Side-chain changes in a minibinder against FlgN

The target is the flagellar protein FlgN from Selenomonas: MMNEVVKLLRTQLMLSTECLEKLQAIKTALKENSAGKGVTEAVQAIEPTLAKLGQLEKLTREFLEQTGKKRLTAYAAGMPDSVERDAVMRLLARIQGLDERLQRELASTQALLKRSKEFVDFHINVMTQTAANDTYAPPGAPEVENRRGIKMFDANV

The starting design is a 63-residue minibinder: MKYLRAVLAAALAYYNVQGIDEAYNESGDEEEREELFEAYVEAMRVLGRQLEVMEEEEKAEAQ

Predicted structure:
Amino acid sequence: MMNEVVKLLRTQLMLSTECLEKLQAIKTALKENSAGKGVTEAVQAIEPTLAKLGQLEKLTREFLEQTGKKRLTAYAAGMPDSVERDAVMRLLARIQGLDERLQRELASTQALLKRSKEFVDFHINVMTQTAANDTYAPPGAPEVENRRGIKMFDANV
Amino acid sequence: MKYLRAVLAAALAYYNVQGIDEAYNESGDEEEREELFEAYVEAMRVLGRQLEVMEEEEKAEAQ
Repeated sequence: MMNEVVKLLRTQLMLSTECLEKLQAIKTALKENSAGKGVTEAVQAIEPTLAKLGQLEKLTREFLEQTGKKRLTAYAAGMPDSVERDAVMRLLARIQGLDERLQRELASTQALLKRSKEFVDFHINVMTQTAANDTYAPPGAPEVENRRGIKMFDANV
Repeated sequence: MKYLRAVLAAALAYYNVQGIDEAYNESGDEEEREELFEAYVEAMRVLGRQLEVMEEEEKAEAQ
């Protein structure tokens, strides 16, 4: 029981670290704006890590069912005061820190992608108006584009 | 991990848009450029939908 929880937590720590590193690689590939091959390869590289995290989540759930606890933090809180409990609590704290970093990286990547869409929507509107042979084409669009463009889409501008 | 997967899907949609944009800019054939523009608009719509899914999953995970 004690060795099992430490093994689960150590595995979680390793996989969470790997996941964070691979997410950072995806974000880097998005910023480079070259060919896009890097994005597909980086997404493919994280898939085995996600599969292992899914399997670990199943194993953790099975462990918790045996103990009657809903979460590993509740299991650890119920452990008697010991060196072992202290080690488990430190592992949980490290995993929490990695989860917080992962959430920040996800939010950063989301913000990058949302700015991409805003630029794209503006670009489509400009192209549609020009193609319609409209005499009221907005004269200021290029200046706004230069200020609002995401670097990935604007690398050739 | 639904939020993470939504971010990955949005990243792939963005890659597809960029690839079509590059092909459009390199094409000299008018008929090919028209086909690529239609594909570009559709890819942009897909990206828009993936960004909405991503925002929804962010909110769900924050609970």

All structures and binding outcomes here are computed predictions, not measurements.

True or false: a candidate with L12F, in the binder's first helix, binds about as well as the starting design? False; it is predicted to bind worse, and the start remains the working design. Leucine rests against the target's V43, whereas phenylalanine meets T40 instead. The ring may be too bulky for the leucine's place, and a new contact between binder M44 and target M152 does not compensate.

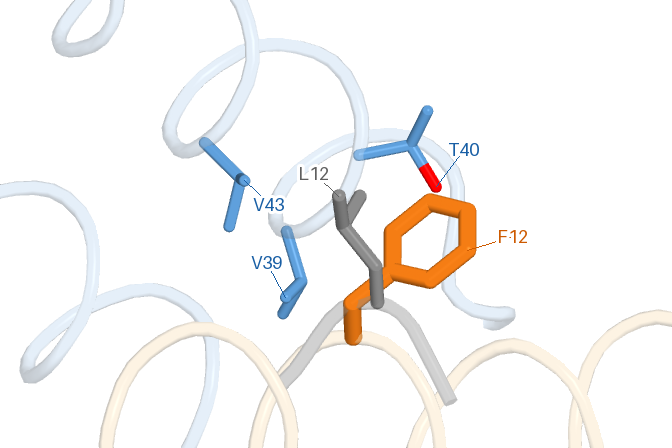
L12F, with the old side chain in gray, the new one in orange and target residues V39, T40 and V43 in blue. Throughout, dashed lines are the polar contacts of just the one model drawn; some don't hold up in repeat predictions, and the text doesn't count them.

If the binder carries E55Y in its second helix, does binding get stronger? No, predicted binding weakens greatly, so E55 stays. The glutamate only grazes the target's Q110 and K114, and with tyrosine the binder cannot be placed reliably on the target. Such light contacts do not explain so large a decline.

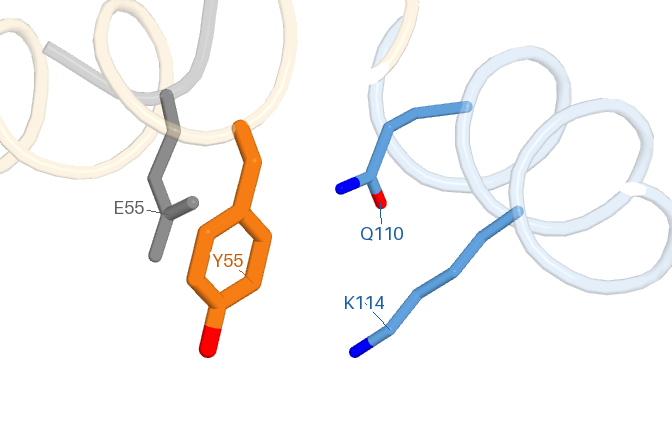
E55Y beside target residues Q110 and K114.

What is the call on Y15A, in the first helix: keep, cut or indifferent? Keep; predicted binding improves greatly, and this becomes the working design. Tyrosine lies against the target's A35, G36 and V39, and alanine still meets G36 and V39. Binder Q18 now settles against target A35 and G36, and binder G19 forms a backbone-to-backbone hydrogen bond with A35, although binder A11 loses target L30. Removing the ring probably lets the helix approach this target loop more closely.

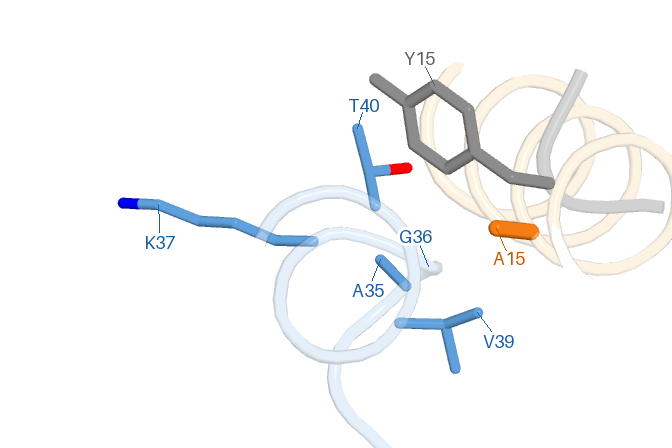
Y15A with target residues A35, G36 and V39.

Is Y14R, also in the first helix, worth adopting? Not especially; modelled binding barely changes, and Y14 stays. Tyrosine touches the target's L30, L113 and F153. Arginine gives up F153 but retains the leucines and donates a hydrogen bond to the L30 backbone. Its long hydrocarbon stem may stand in for much of the ring.

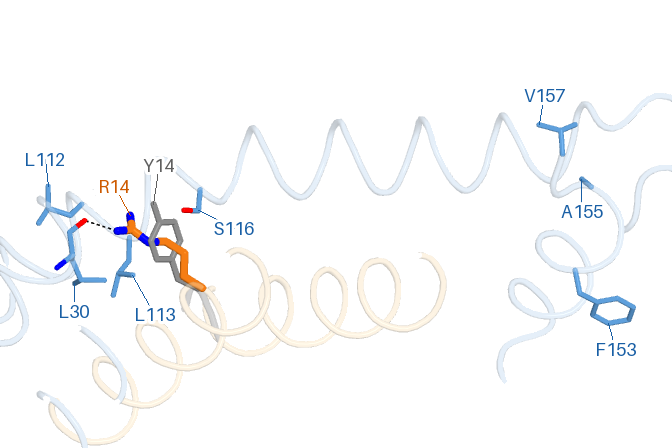
Y14R among target residues L30, L113 and F153.

A candidate with Y24L, in the first helix, binds about as well as the working design. True or false? True, according to the prediction, and the change is not carried forward. Tyrosine leans on the target's R148 and M152, while leucine finds no lasting partner. The binder shifts, bringing its Y14 to target M152 and its N25 to target R148, which may offset the loss.

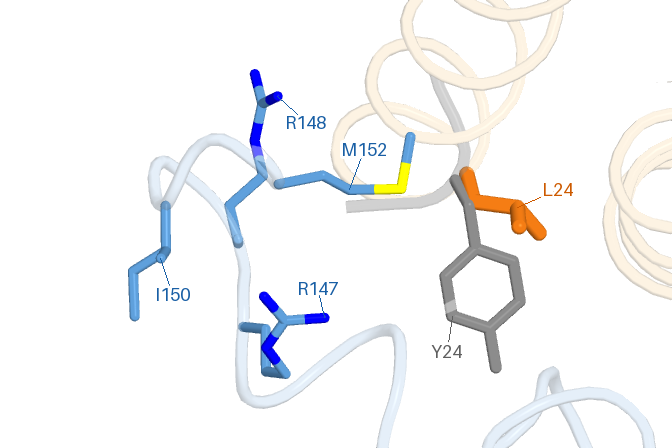
Y24L near target residues R148 and M152.

Would L8E, in the first helix, strengthen binding? No, binding is expected to weaken, so L8 stays. Leucine sits against the target's I46. Glutamate touches target V43 instead and brings its negative charge close to target E47. Repulsion, together with the cost of placing a charge against a nonpolar surface, is the likely reason.

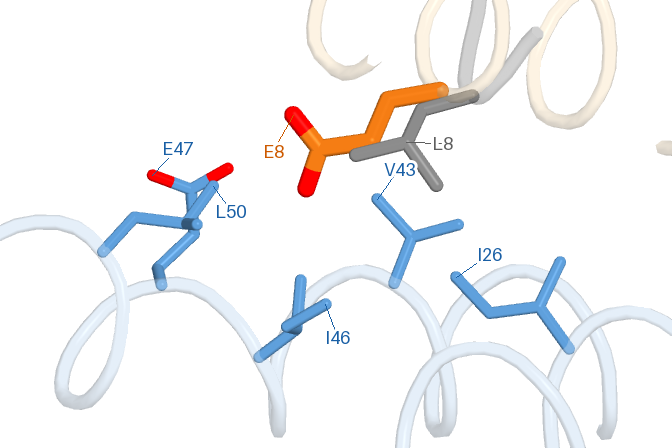
L8E with target residues V43, I46 and E47.

Should L4Y, near the start of the first helix, be kept, cut or treated as indifferent? Cut; computed binding worsens. Leucine contacts the target's L50 and L106. Tyrosine retains these and reaches target C19, but binder R5 loses its contact with L50. The larger, more polar side chain may fit this hydrophobic patch poorly despite touching more of it.

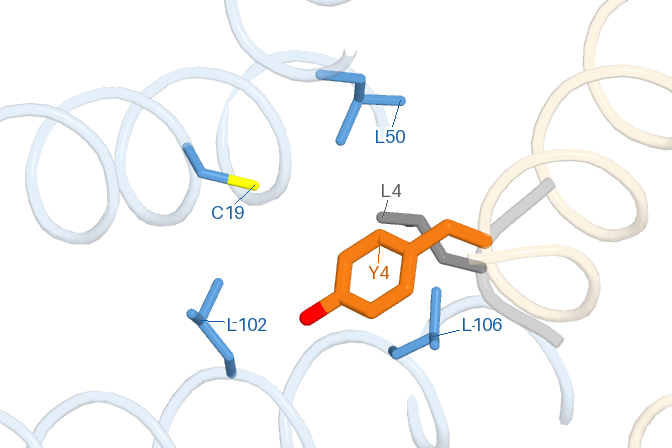
L4Y among target residues C19, L50 and L106.

If E52W is made in the second helix, is it worth keeping? Not especially; predicted binding hardly moves, and E52 stays. Glutamate only brushes the target's K117, and tryptophan makes no consistent contact. A large hydrophobic side chain seems to offer little where it has nothing to rest against.

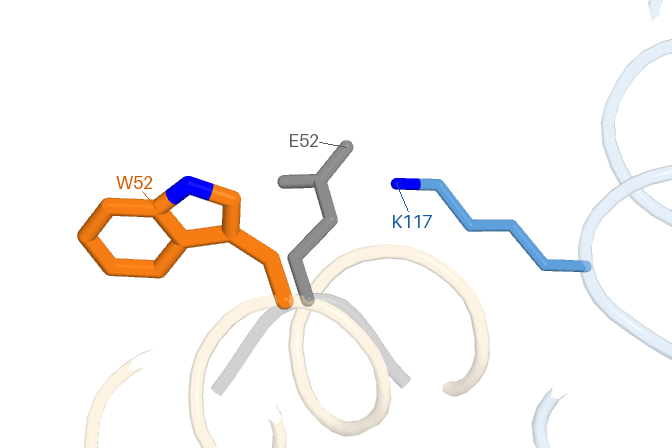
E52W near target residue K117.

Is it true that Y24N, in the first helix, leaves binding about level with the working design? No; the candidate is predicted to bind far worse and is dropped. Asparagine loses the tyrosine's contacts with target R148 and M152. The binder shifts, its Y40 leaving target M152 and F153 and its Y3 no longer resting on target Q110. Leucine at position 24 also costs those Y40 contacts, so the difference may lie in the replacement contacts that appear with leucine but not with asparagine.

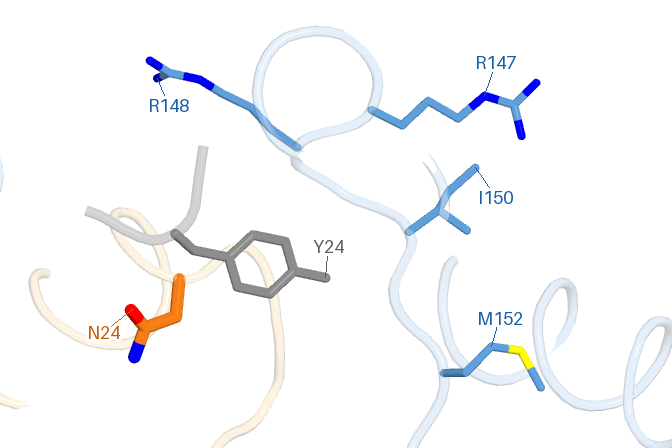
Y24N near target residues R148 and M152.

If the binder carries E61I, near the end of its second helix, does it bind more strongly? No, modelled binding stays about the same, and E61 remains. Glutamate is only just within reach of the target's Q103, and isoleucine has no stable partner, suggesting that this position contributes little.

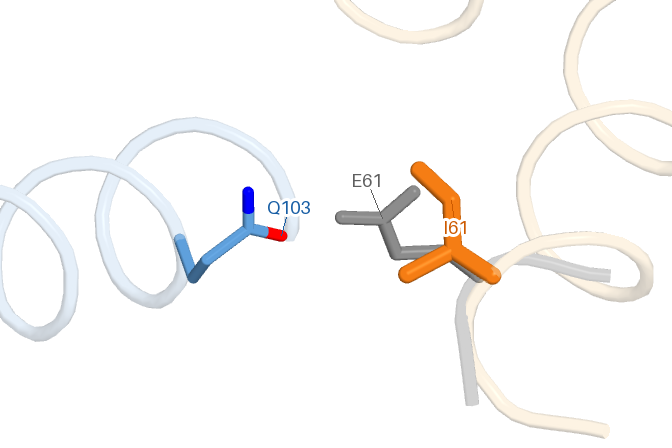
E61I near target residue Q103.

Keep, cut or indifferent for A15T, in the first helix? Indifferent; predicted binding is flat, so alanine stays. Threonine holds the target's V39 but not G36. Binder Q18 also leaves G36 and the hydrogen bond from binder G19 to target A35 disappears, while binder A11 regains target L30. Alanine's advantage over tyrosine therefore probably owes more to reduced bulk than to that hydrogen bond alone.

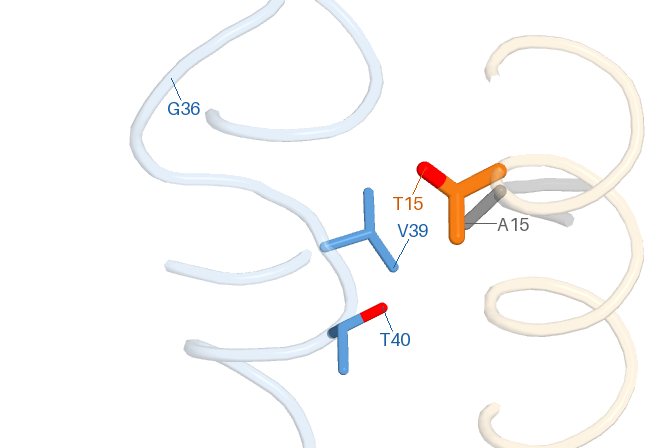
A15T with target residues G36, V39 and T40.

Would E58R, in the second helix, be worth adopting? Yes, predicted binding improves, and the change joins the working design. Glutamate lies against the target's Q110 and hydrogen bonds to it, whereas arginine scarcely reaches it. The binder repositions, bringing its Y40 onto target V120 and I124 and its M44 onto target K117, while some contacts with target H123 and M127 are lost. The benefit may come from this new seating, since arginine itself does little at the interface.

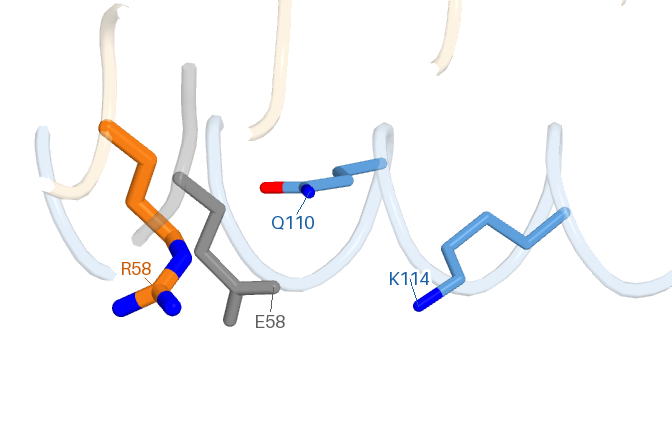
E58R beside target residues Q110 and K114.

With R58 in place, a Y24L candidate binds about as well as the working design. True or false? False; it is predicted to bind worse, and Y24 stays. Here neither side chain holds a lasting target contact, so the effect appears indirect. The binder shifts, and its Q18, G19 and E22 lose contacts with the target loop at A35 and G36. A change that is neutral in one design can be costly in a close relative.

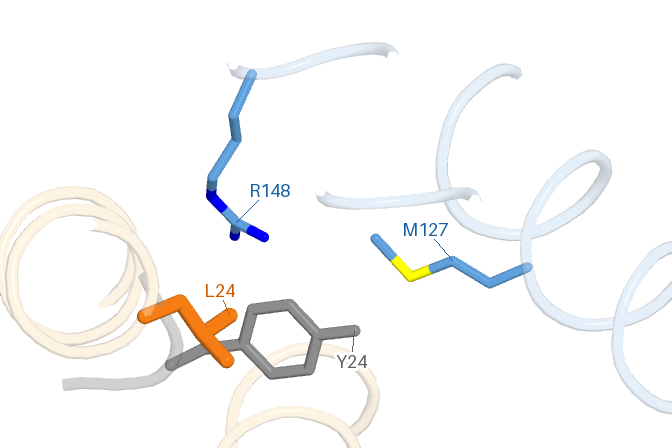
Y24L near target residues M127 and R148.

Does binding get stronger if the design with R58 also carries L4Y? No, computed binding weakens, and leucine is retained. Leucine spans the target's L50 and L106, but tyrosine keeps only L106. As the binder moves, its Y3 still touches target Q110 but loses the hydrogen bond, and its Y40 leaves target V120. In both settings, tyrosine seems to suit this patch less well than leucine.

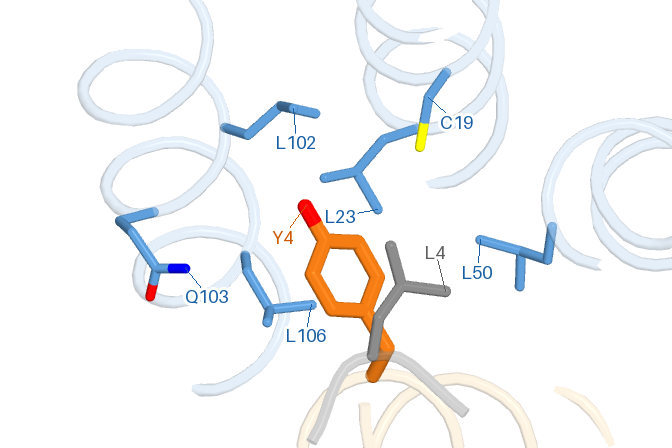
L4Y with target residues C19, L23, L50 and L106.

What is the call on M44A, in the second helix: keep, cut or indifferent? Keep; modelled binding improves, making this the working design. Methionine presses on the target's K117 and V120, while alanine only skims these and I124. New contacts form elsewhere: binder V17 with target V120, binder Y24 with target M127, and binder V41 with target I124. Trimming the side chain plausibly lets the surrounding surfaces close together.

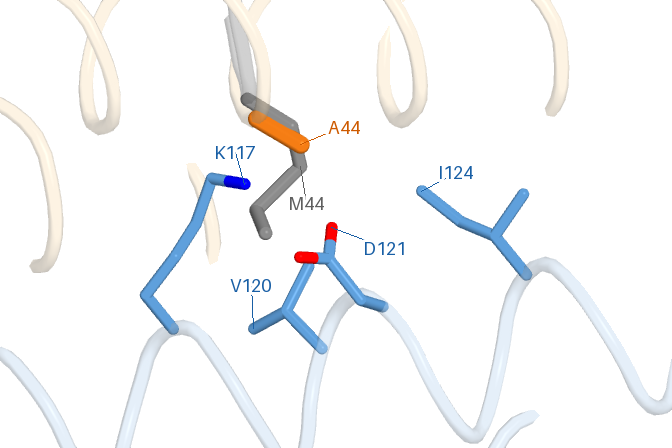
M44A facing target residues K117, V120 and I124.

Is A11Y, in the first helix, worth keeping if adopted? No, predicted binding declines, and A11 stays. Alanine sits lightly among nonpolar target residues, including I26, L30 and L113. Tyrosine engages target I26, K27, L30 and T109 and hydrogen bonds to T109, but binder Q18 loses its hydrogen bond to the target's E32 backbone and its contacts with A35 and G36. The ring may prop the helix away from that loop.

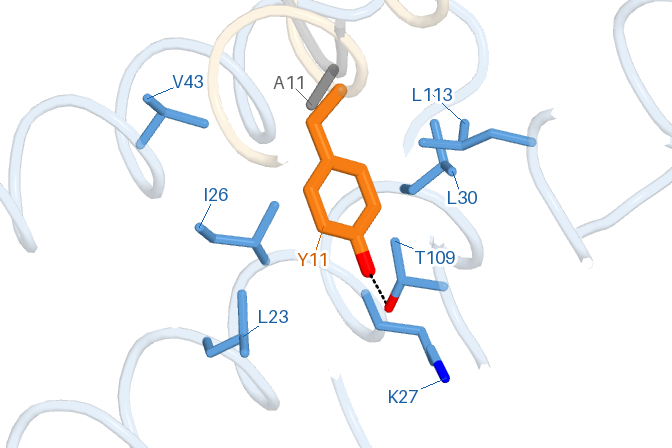
A11Y among target residues I26, K27, L30 and T109.

True or false: D21M, in the first helix, gives about the same binding as the working design? True in the prediction, so D21 stays. Aspartate lies at the fringe of the target's M152 and F153, whereas methionine rests on target H123 and M127. However, binder Q18 and G19 lose their hydrogen bonds to the target backbone at E32 and A35, and the gains and losses may cancel.

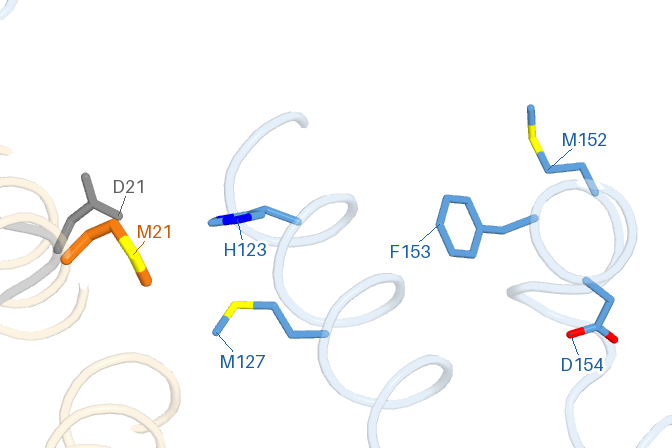
D21M with target residues H123, M127, M152 and F153.

The best design in the series carries Y15A, M44A and E58R and is predicted to bind far better than the start, with a confidently modelled interface. Its sequence is: MKYLRAVLAAALAYANVQGIDEAYNESGDEEEREELFEAYVEAARVLGRQLEVMEEERKAEAQ

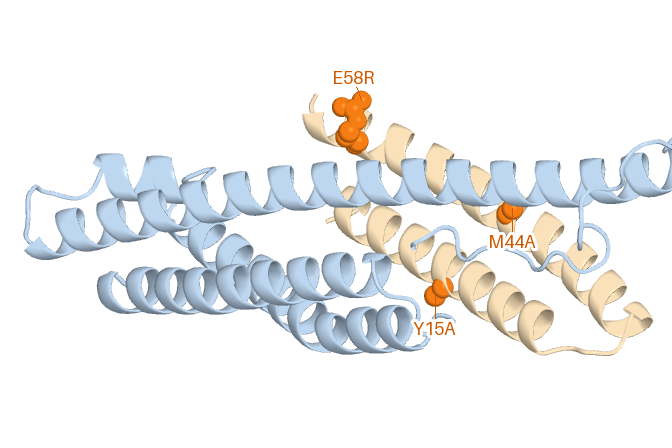
The final complex, with the target in pale blue, the binder in pale orange and the side chains from Y15A, M44A and E58R as orange spheres.

Against FlgN, the predictions favor an aliphatic face on the binder's first helix, with L4 on target L50 and L106, L8 on target I46, and L12 on target V43. Binder R5 forms a salt bridge with target E47, and binder Y3 hydrogen bonds to target Q110. Position 14 covers target L30 and L113 with either tyrosine or arginine. On the second helix, the binder's F37, Y40 and V41 cover the nonpolar target surface of V120, I124 and M127, its L51 meets target L113 and K117, and its E55 hydrogen bonds to target Q110. Several of these positions are never varied, so their roles rest on the modelled structure alone.

The predictions also favor small side chains where the proteins approach closely: alanine at binder positions 11 and 44, and alanine or threonine at 15, beside the target's A35 and G36 loop. They prefer arginine to glutamate at 58 and support retaining the binder's Y24 and E55. They disfavor the aromatic residues tried at 4, 11, 12, 15 and 55, a negative charge at 8, and asparagine at 24, where leucine is also costly once R58 is present. Hydrophobic replacements at 21, 52 and 61 bring no predicted gain.